# Reading the Interface of a Minibinder and a Wolbachia JAB Domain Protein

A tyrosine stands out from a helix of our target, a JAB domain-containing protein from Wolbachia. It offers a partner both a broad ring to lean against and a hydroxyl for hydrogen bonding.

Here is the target: MCAGSWKESTKRRVKKRTNTDSQEKLIEYIRVSIGFSAKEAVQIIFLDTQFRFIGEEVYFGTINEVPLYEREVVEKALARKSASIILAHNHPGGSVKPSEGDKAMTMELASACQSVNIKLKDHIIITDKSYFSFKKNGLL

Here is the starting minibinder, 77 residues long: MSDREFSRRLRRLLRREVEGISRRALERNVRILRRRYRESESSQDAFLRRVKAFIDLFSDNLGDEEDLERFFRNFRQ

Predicted structure:
């Protein structure tokens, strides 16, 4: 039974350059996406069960920040067949400390997502030099 | 930077980050990424940094070169 009936896979795989922590990679991606913006921005990353990228949406504000409605976020996540989402927003020139409004909105969104079996994996507040993770600080 | 130099930097980035990428896949993905750049409001340098960070974050969950094309088509959707 010779090798002639067998095929070796010749697939070309994407390969990592380093063994950087997944959290570090996430923060760096969010930072380069919205962390240097002078405008307020919200980024939503949609993921499947295997942490594969399904898609993302980024909203840049004007003078007034675009409101983030929990219903709309859940609808978008369902439409994309997401298993989980990551939420991020920046504070141009500001502290990464979450406001009480940020905390309340985050808990409401996490609850809404959970009710339809979608996980809010984290909420990241980002600046060009710092970040705050709700998950790392026990708020998710 | 010029259009030609931007494409050169995209190719260099992809060759560095995607070991063994075929010439066909390289050119296809550079074309996709240039389209995404034109749709963005980023500078060329900022866009290149974002592409690198995107690959770093999500490359562990890619299967093959065909998955790479879908990966970049969904970049900034």

That tyrosine is the target's Y29, and the binder's third helix lies across it. Each candidate makes one swap in the binder and is compared with the parent sequence, the best design so far. All structures and outcomes here come from a structural model, so they are plausible predictions that no experiment has checked.

## The third helix and the tail

With S to L at position 59, in the third helix, is binding tightened or loosened? Seemingly neither, the prediction says. The serine only grazes the target's K16, and the leucine finds no lasting partner, although the binder's F58 gains contact with target Y29. The added hydrophobic surface apparently goes unused, and the serine stays.

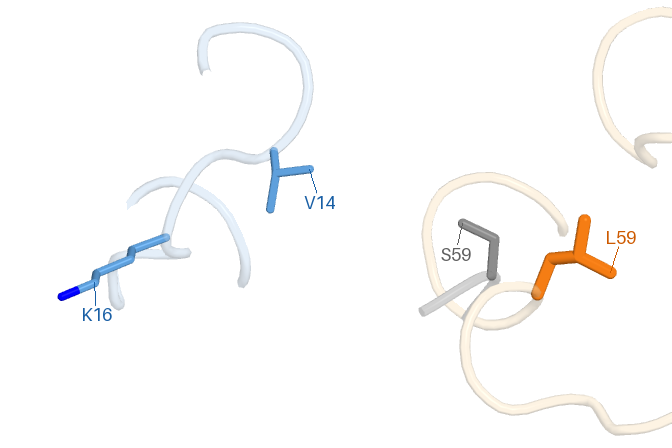
S to L at position 59, with the old side chain gray, the new one orange, and target V14 and K16 blue. In every panel, a dashed line is a polar contact in that particular model; only those that persist from model to model count as bonds in the text.

Does N to Q at position 61, at the end of that helix, raise, lower or preserve binding? It raises predicted binding. The asparagine rests against target R52 and hydrogen-bonds to the backbone of F51. Glutamine keeps both contacts and also bonds to the backbone of target F53, probably because its extra methylene gives the amide more reach. Q61 joins the parent sequence.

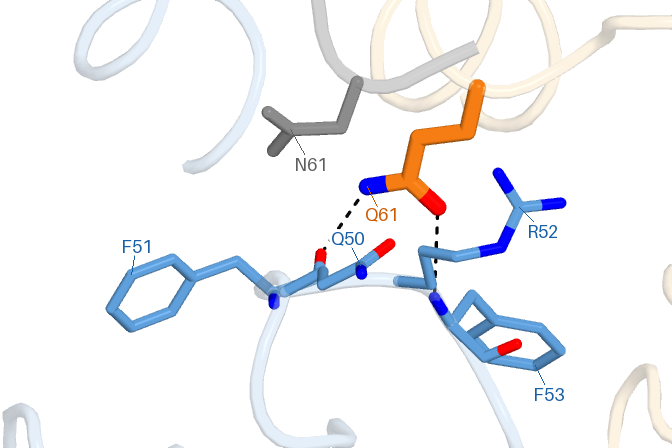
N to Q at position 61, beside target F51, R52 and F53.

Would you expect F to I at position 75, in the binder's tail, to loosen its hold? No, the modelled hold is about the same. The phenylalanine leans on target Y29, whereas isoleucine merely brushes Y29, F53 and E56. This ring's contact appears dispensable, but the swap brings no gain and F75 remains.

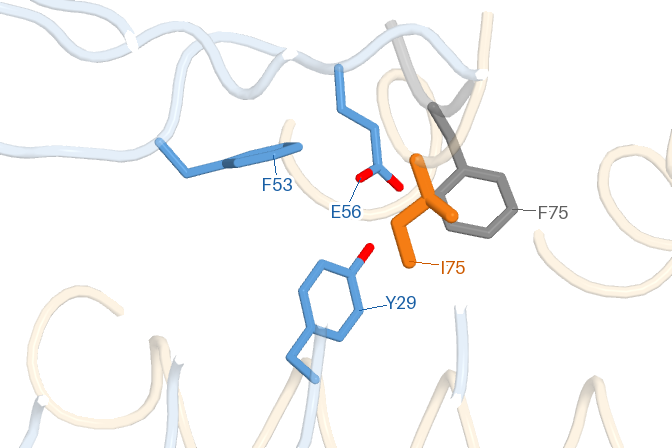
F to I at position 75, with target Y29, F53 and E56.

Does L to M at position 57, in the third helix, weaken or strengthen the association? It is predicted to weaken it. Leucine nestles against target K25, L26 and Y29, while methionine misses Y29. The binder's F58 picks up that tyrosine, but its F71 and R76 lose their target contacts. A branched side chain may fill this spot better than a flexible, unbranched one.

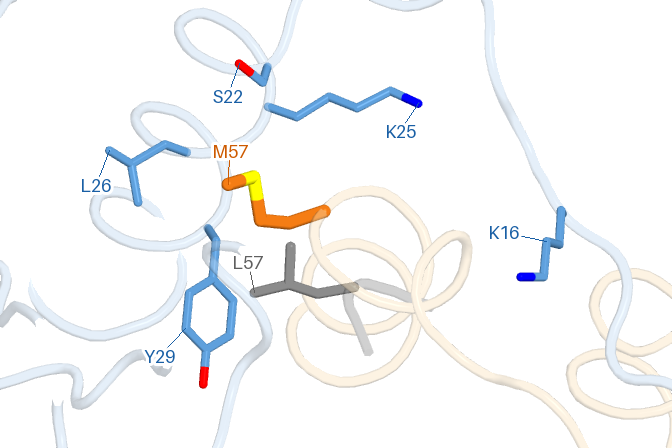
L to M at position 57, facing target K25, L26 and Y29.

True or false: R to K at position 50, earlier in the same helix, makes a weaker binder? False; computed binding barely shifts. Like arginine, lysine lies along target Y29, V32 and S33, and in a shifted pose it forms a salt bridge with E56. One long, positive side chain seems able to stand in for the other. The parent sequence keeps R50.

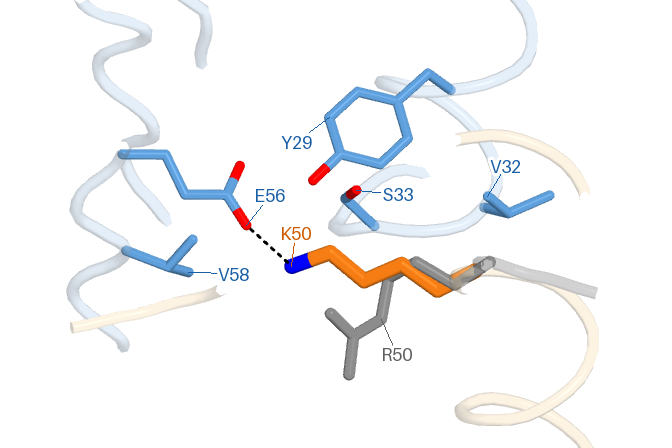
R to K at position 50, among target Y29, V32, S33 and E56.

Can you tell me whether L to Q at position 62, in the loop after the third helix, tends to improve or spoil binding? It tends to spoil it, in the model. Leucine only skims target R13, and glutamine has no steady contact. The binder also repositions, and its R76 comes away from target V58. The cost may be indirect, since the local contacts explain little.

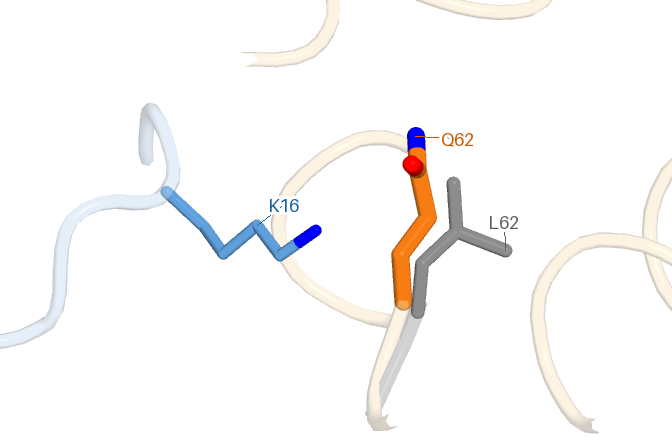
L to Q at position 62, shown with target K16.

With L to F at position 57, is binding tightened or loosened? Loosened greatly, by the look of the prediction. Like methionine, phenylalanine keeps target K25 and L26 but gives up Y29. New contacts from binder F58 to target Y29 and from binder S59 to target K16 do not compensate. Both replacements are hydrophobic, which suggests that leucine's shape is what counts, and L57 stays.

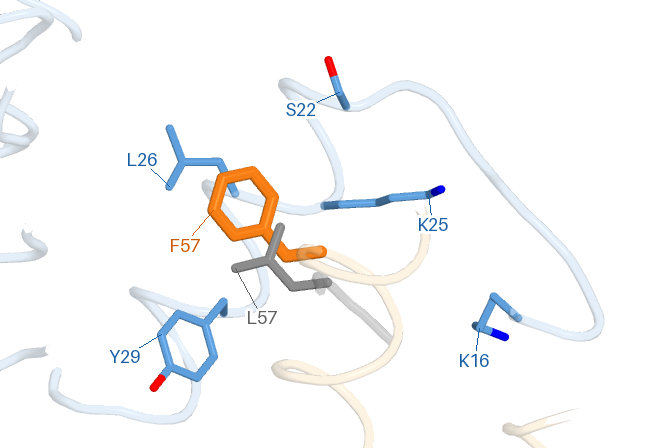
L to F at position 57, facing target K25, L26 and Y29.

Does F to G at position 54, a helical turn away, raise, lower or preserve binding? It roughly preserves predicted binding. The ring sits against target Y29 and F53, while glycine hardly reaches Y29. Elsewhere, binder E41 meets target F60, and binder L62 forms a backbone hydrogen bond with target V14. Those gains may offset the missing ring. The swap is not carried forward.

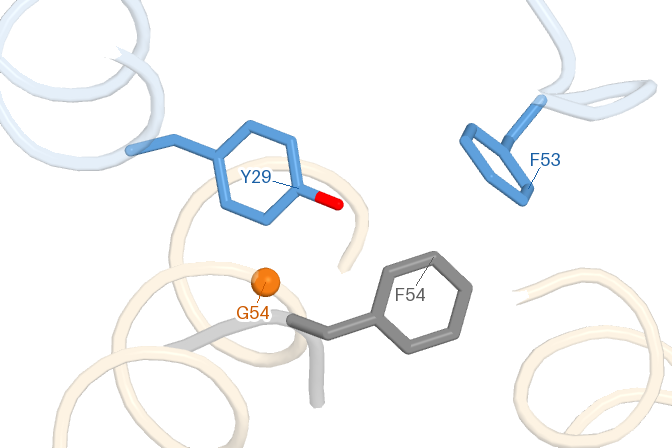
F to G at position 54, beside target Y29 and F53.

## The rim of the site

Would you expect R to G at position 76, in the tail, to loosen the binder's hold? No, it is predicted to tighten it. Arginine's contact with target V58 disappears, but the hydrogen bond to E56 survives because it uses the binder's backbone. Glycine may let the tail settle more easily beside this target strand, though the contacts do not establish that. G76 enters the parent sequence alongside Q61.

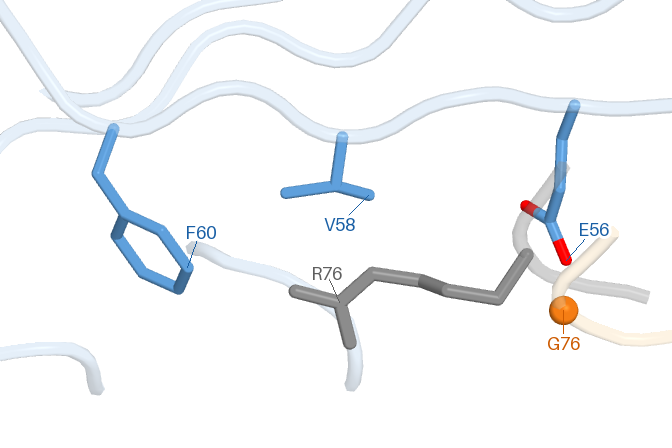
R to G at position 76, with target E56, V58 and F60.

Does R to E at position 49, in the third helix, weaken or strengthen the association? It does neither, as modelled. Both side chains make only glancing contact with target V32. With no charged partner on the target, reversing the charge presumably matters little, and R49 is retained.

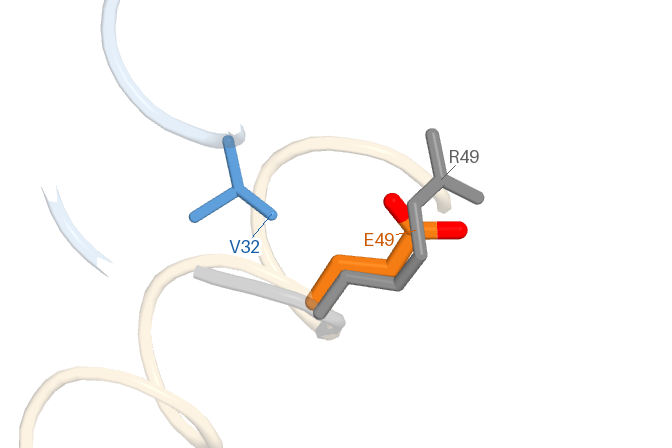
R to E at position 49, near target V32.

True or false: L to K at position 62 makes a weaker binder? False; expected binding hardly moves. Leucine's faint contact in this parent sequence is with target V14, and lysine holds on to nothing as the pose shifts. Glutamine also lacked a partner yet fared worse, albeit in an earlier parent sequence, so we cannot say this loop needs a hydrophobic residue. The contacts leave the difference unexplained, and L62 stays.

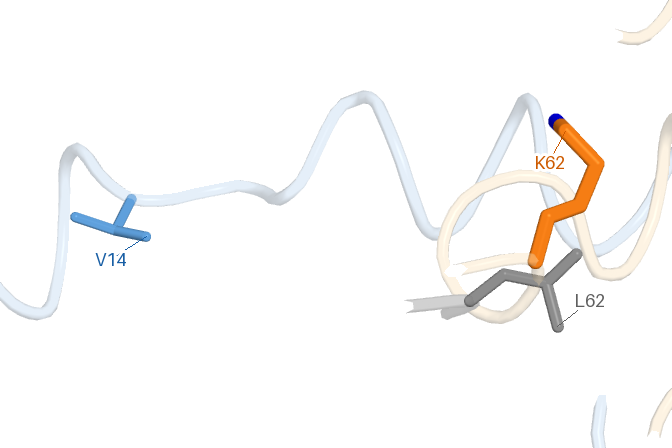
L to K at position 62, near target V14.

## The helical face and the binder's loops

Can you tell me whether R to N at position 50 tends to improve or spoil binding? It tends to spoil predicted binding. Here arginine lies against target Y29, V32 and S33, hydrogen-bonds to Y29 and S33, and pairs its charge with E56. Asparagine keeps just the V32 contact and the S33 bond, and binder Q77 loses its backbone bond to target E56. Since lysine is tolerated, length and positive charge are probably what asparagine lacks.

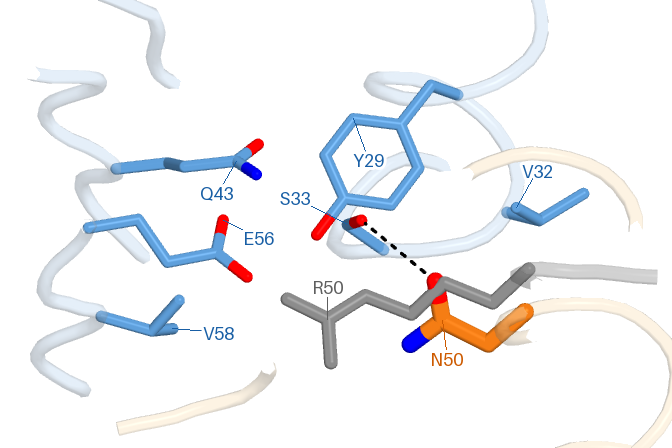
R to N at position 50, among target Y29, V32, S33 and E56.

With S to A at position 59, is binding tightened or loosened? Seemingly neither, as computed. Alanine trades serine's light touch on target K16 for packing against V14. As leucine also makes little difference, this position looks permissive, and the parent sequence is unchanged.

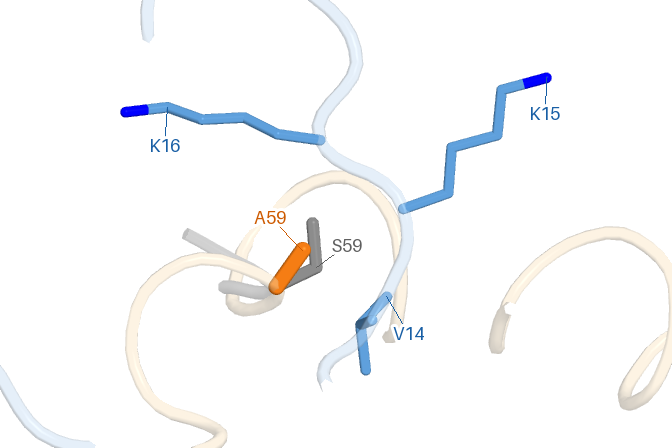
S to A at position 59, with target V14, K15 and K16.

Does S to W at position 22, in a loop early in the binder, raise, lower or preserve binding? It lowers predicted binding sharply. Serine scarcely meets target R12, tryptophan finds no stable partner, and the binder changes pose. The bulky ring may disturb the loop or its approach to the target, but so faint a lost contact cannot itself explain the drop.

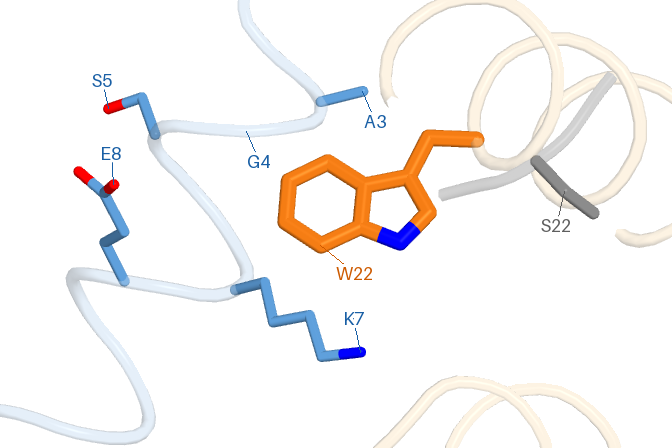
S to W at position 22, with the old binder laid onto the new pose and target A3, G4, S5, K7 and E8 drawn.

Would you expect A to L at position 53, in the third helix, to loosen the hold? Yes, the modelled hold loosens a great deal. Alanine tucks against target E28 and Y29. Leucine keeps these and adds V32, while binder R49 and D56 gain contact with target V32 and K25, respectively. However, binder R50 loses its hydrogen bond to target Y29. The larger side chain probably crowds the two helices, so more contact need not mean a better fit.

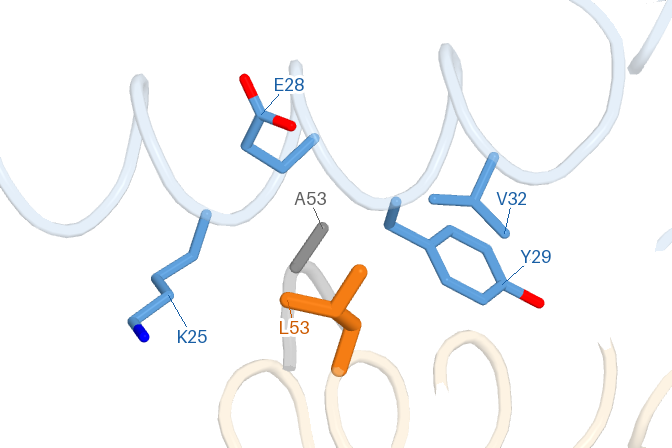
A to L at position 53, facing target E28, Y29 and V32.

Does S to Y at position 42, in the loop before the third helix, weaken or strengthen the association? It is predicted to strengthen it. Serine makes no lasting contact, whereas tyrosine rests against target S33 and F60 and hydrogen-bonds to the backbone of S33. Binder E41 also meets target F60, and binder R49 meets V32. A ring tipped with a hydroxyl seems well suited to this partly aromatic, partly polar patch, and Y42 is kept.

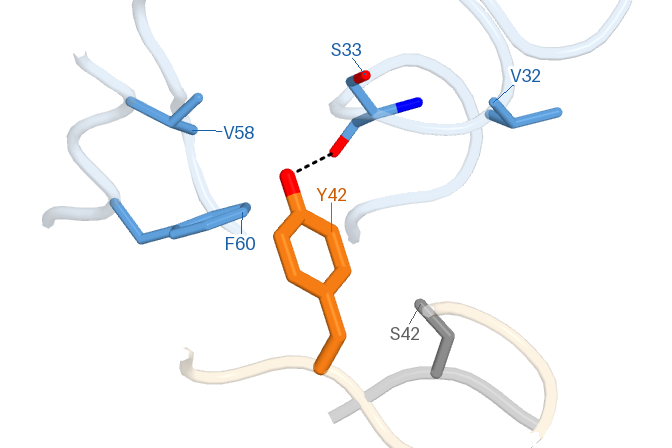
S to Y at position 42, with target V32, S33, V58 and F60.

## The whole interface

The best design combines N to Q at position 61, R to G at position 76 and S to Y at position 42. It is predicted to bind far better than the start, with a confidently modelled interface.

Here is its sequence: MSDREFSRRLRRLLRREVEGISRRALERNVRILRRRYRESEYSQDAFLRRVKAFIDLFSDQLGDEEDLERFFRNFGQ

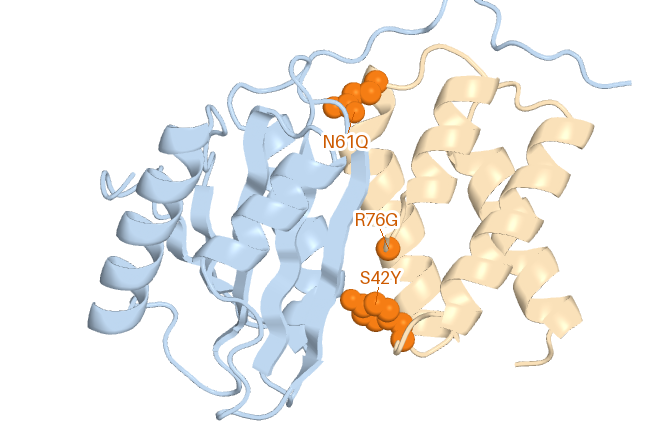
The final complex, with the target pale blue, the binder pale orange, and side chains that differ from the start as orange spheres.

So what does this target want? Against the helix bearing its Y29, the predictions favor a small alanine at binder position 53, leucine at 57, and a long, positive side chain at 50. The binder's F54 and F75 also touch that tyrosine, though each tolerates the one replacement tried. Its F58 and F71 cover target F53, but neither is tested by a swap.

Around this center, the predictions favor side chains that reach the target's backbone, namely glutamine at 61 and tyrosine at 42. They also favor glycine at 76, where the binder's own backbone bonds to target E56. Binder positions 49 and 59 appear forgiving. The modelled choices to avoid are above all tryptophan at 22, leucine at 53 and phenylalanine at 57, followed by methionine at 57, asparagine at 50 and glutamine at 62.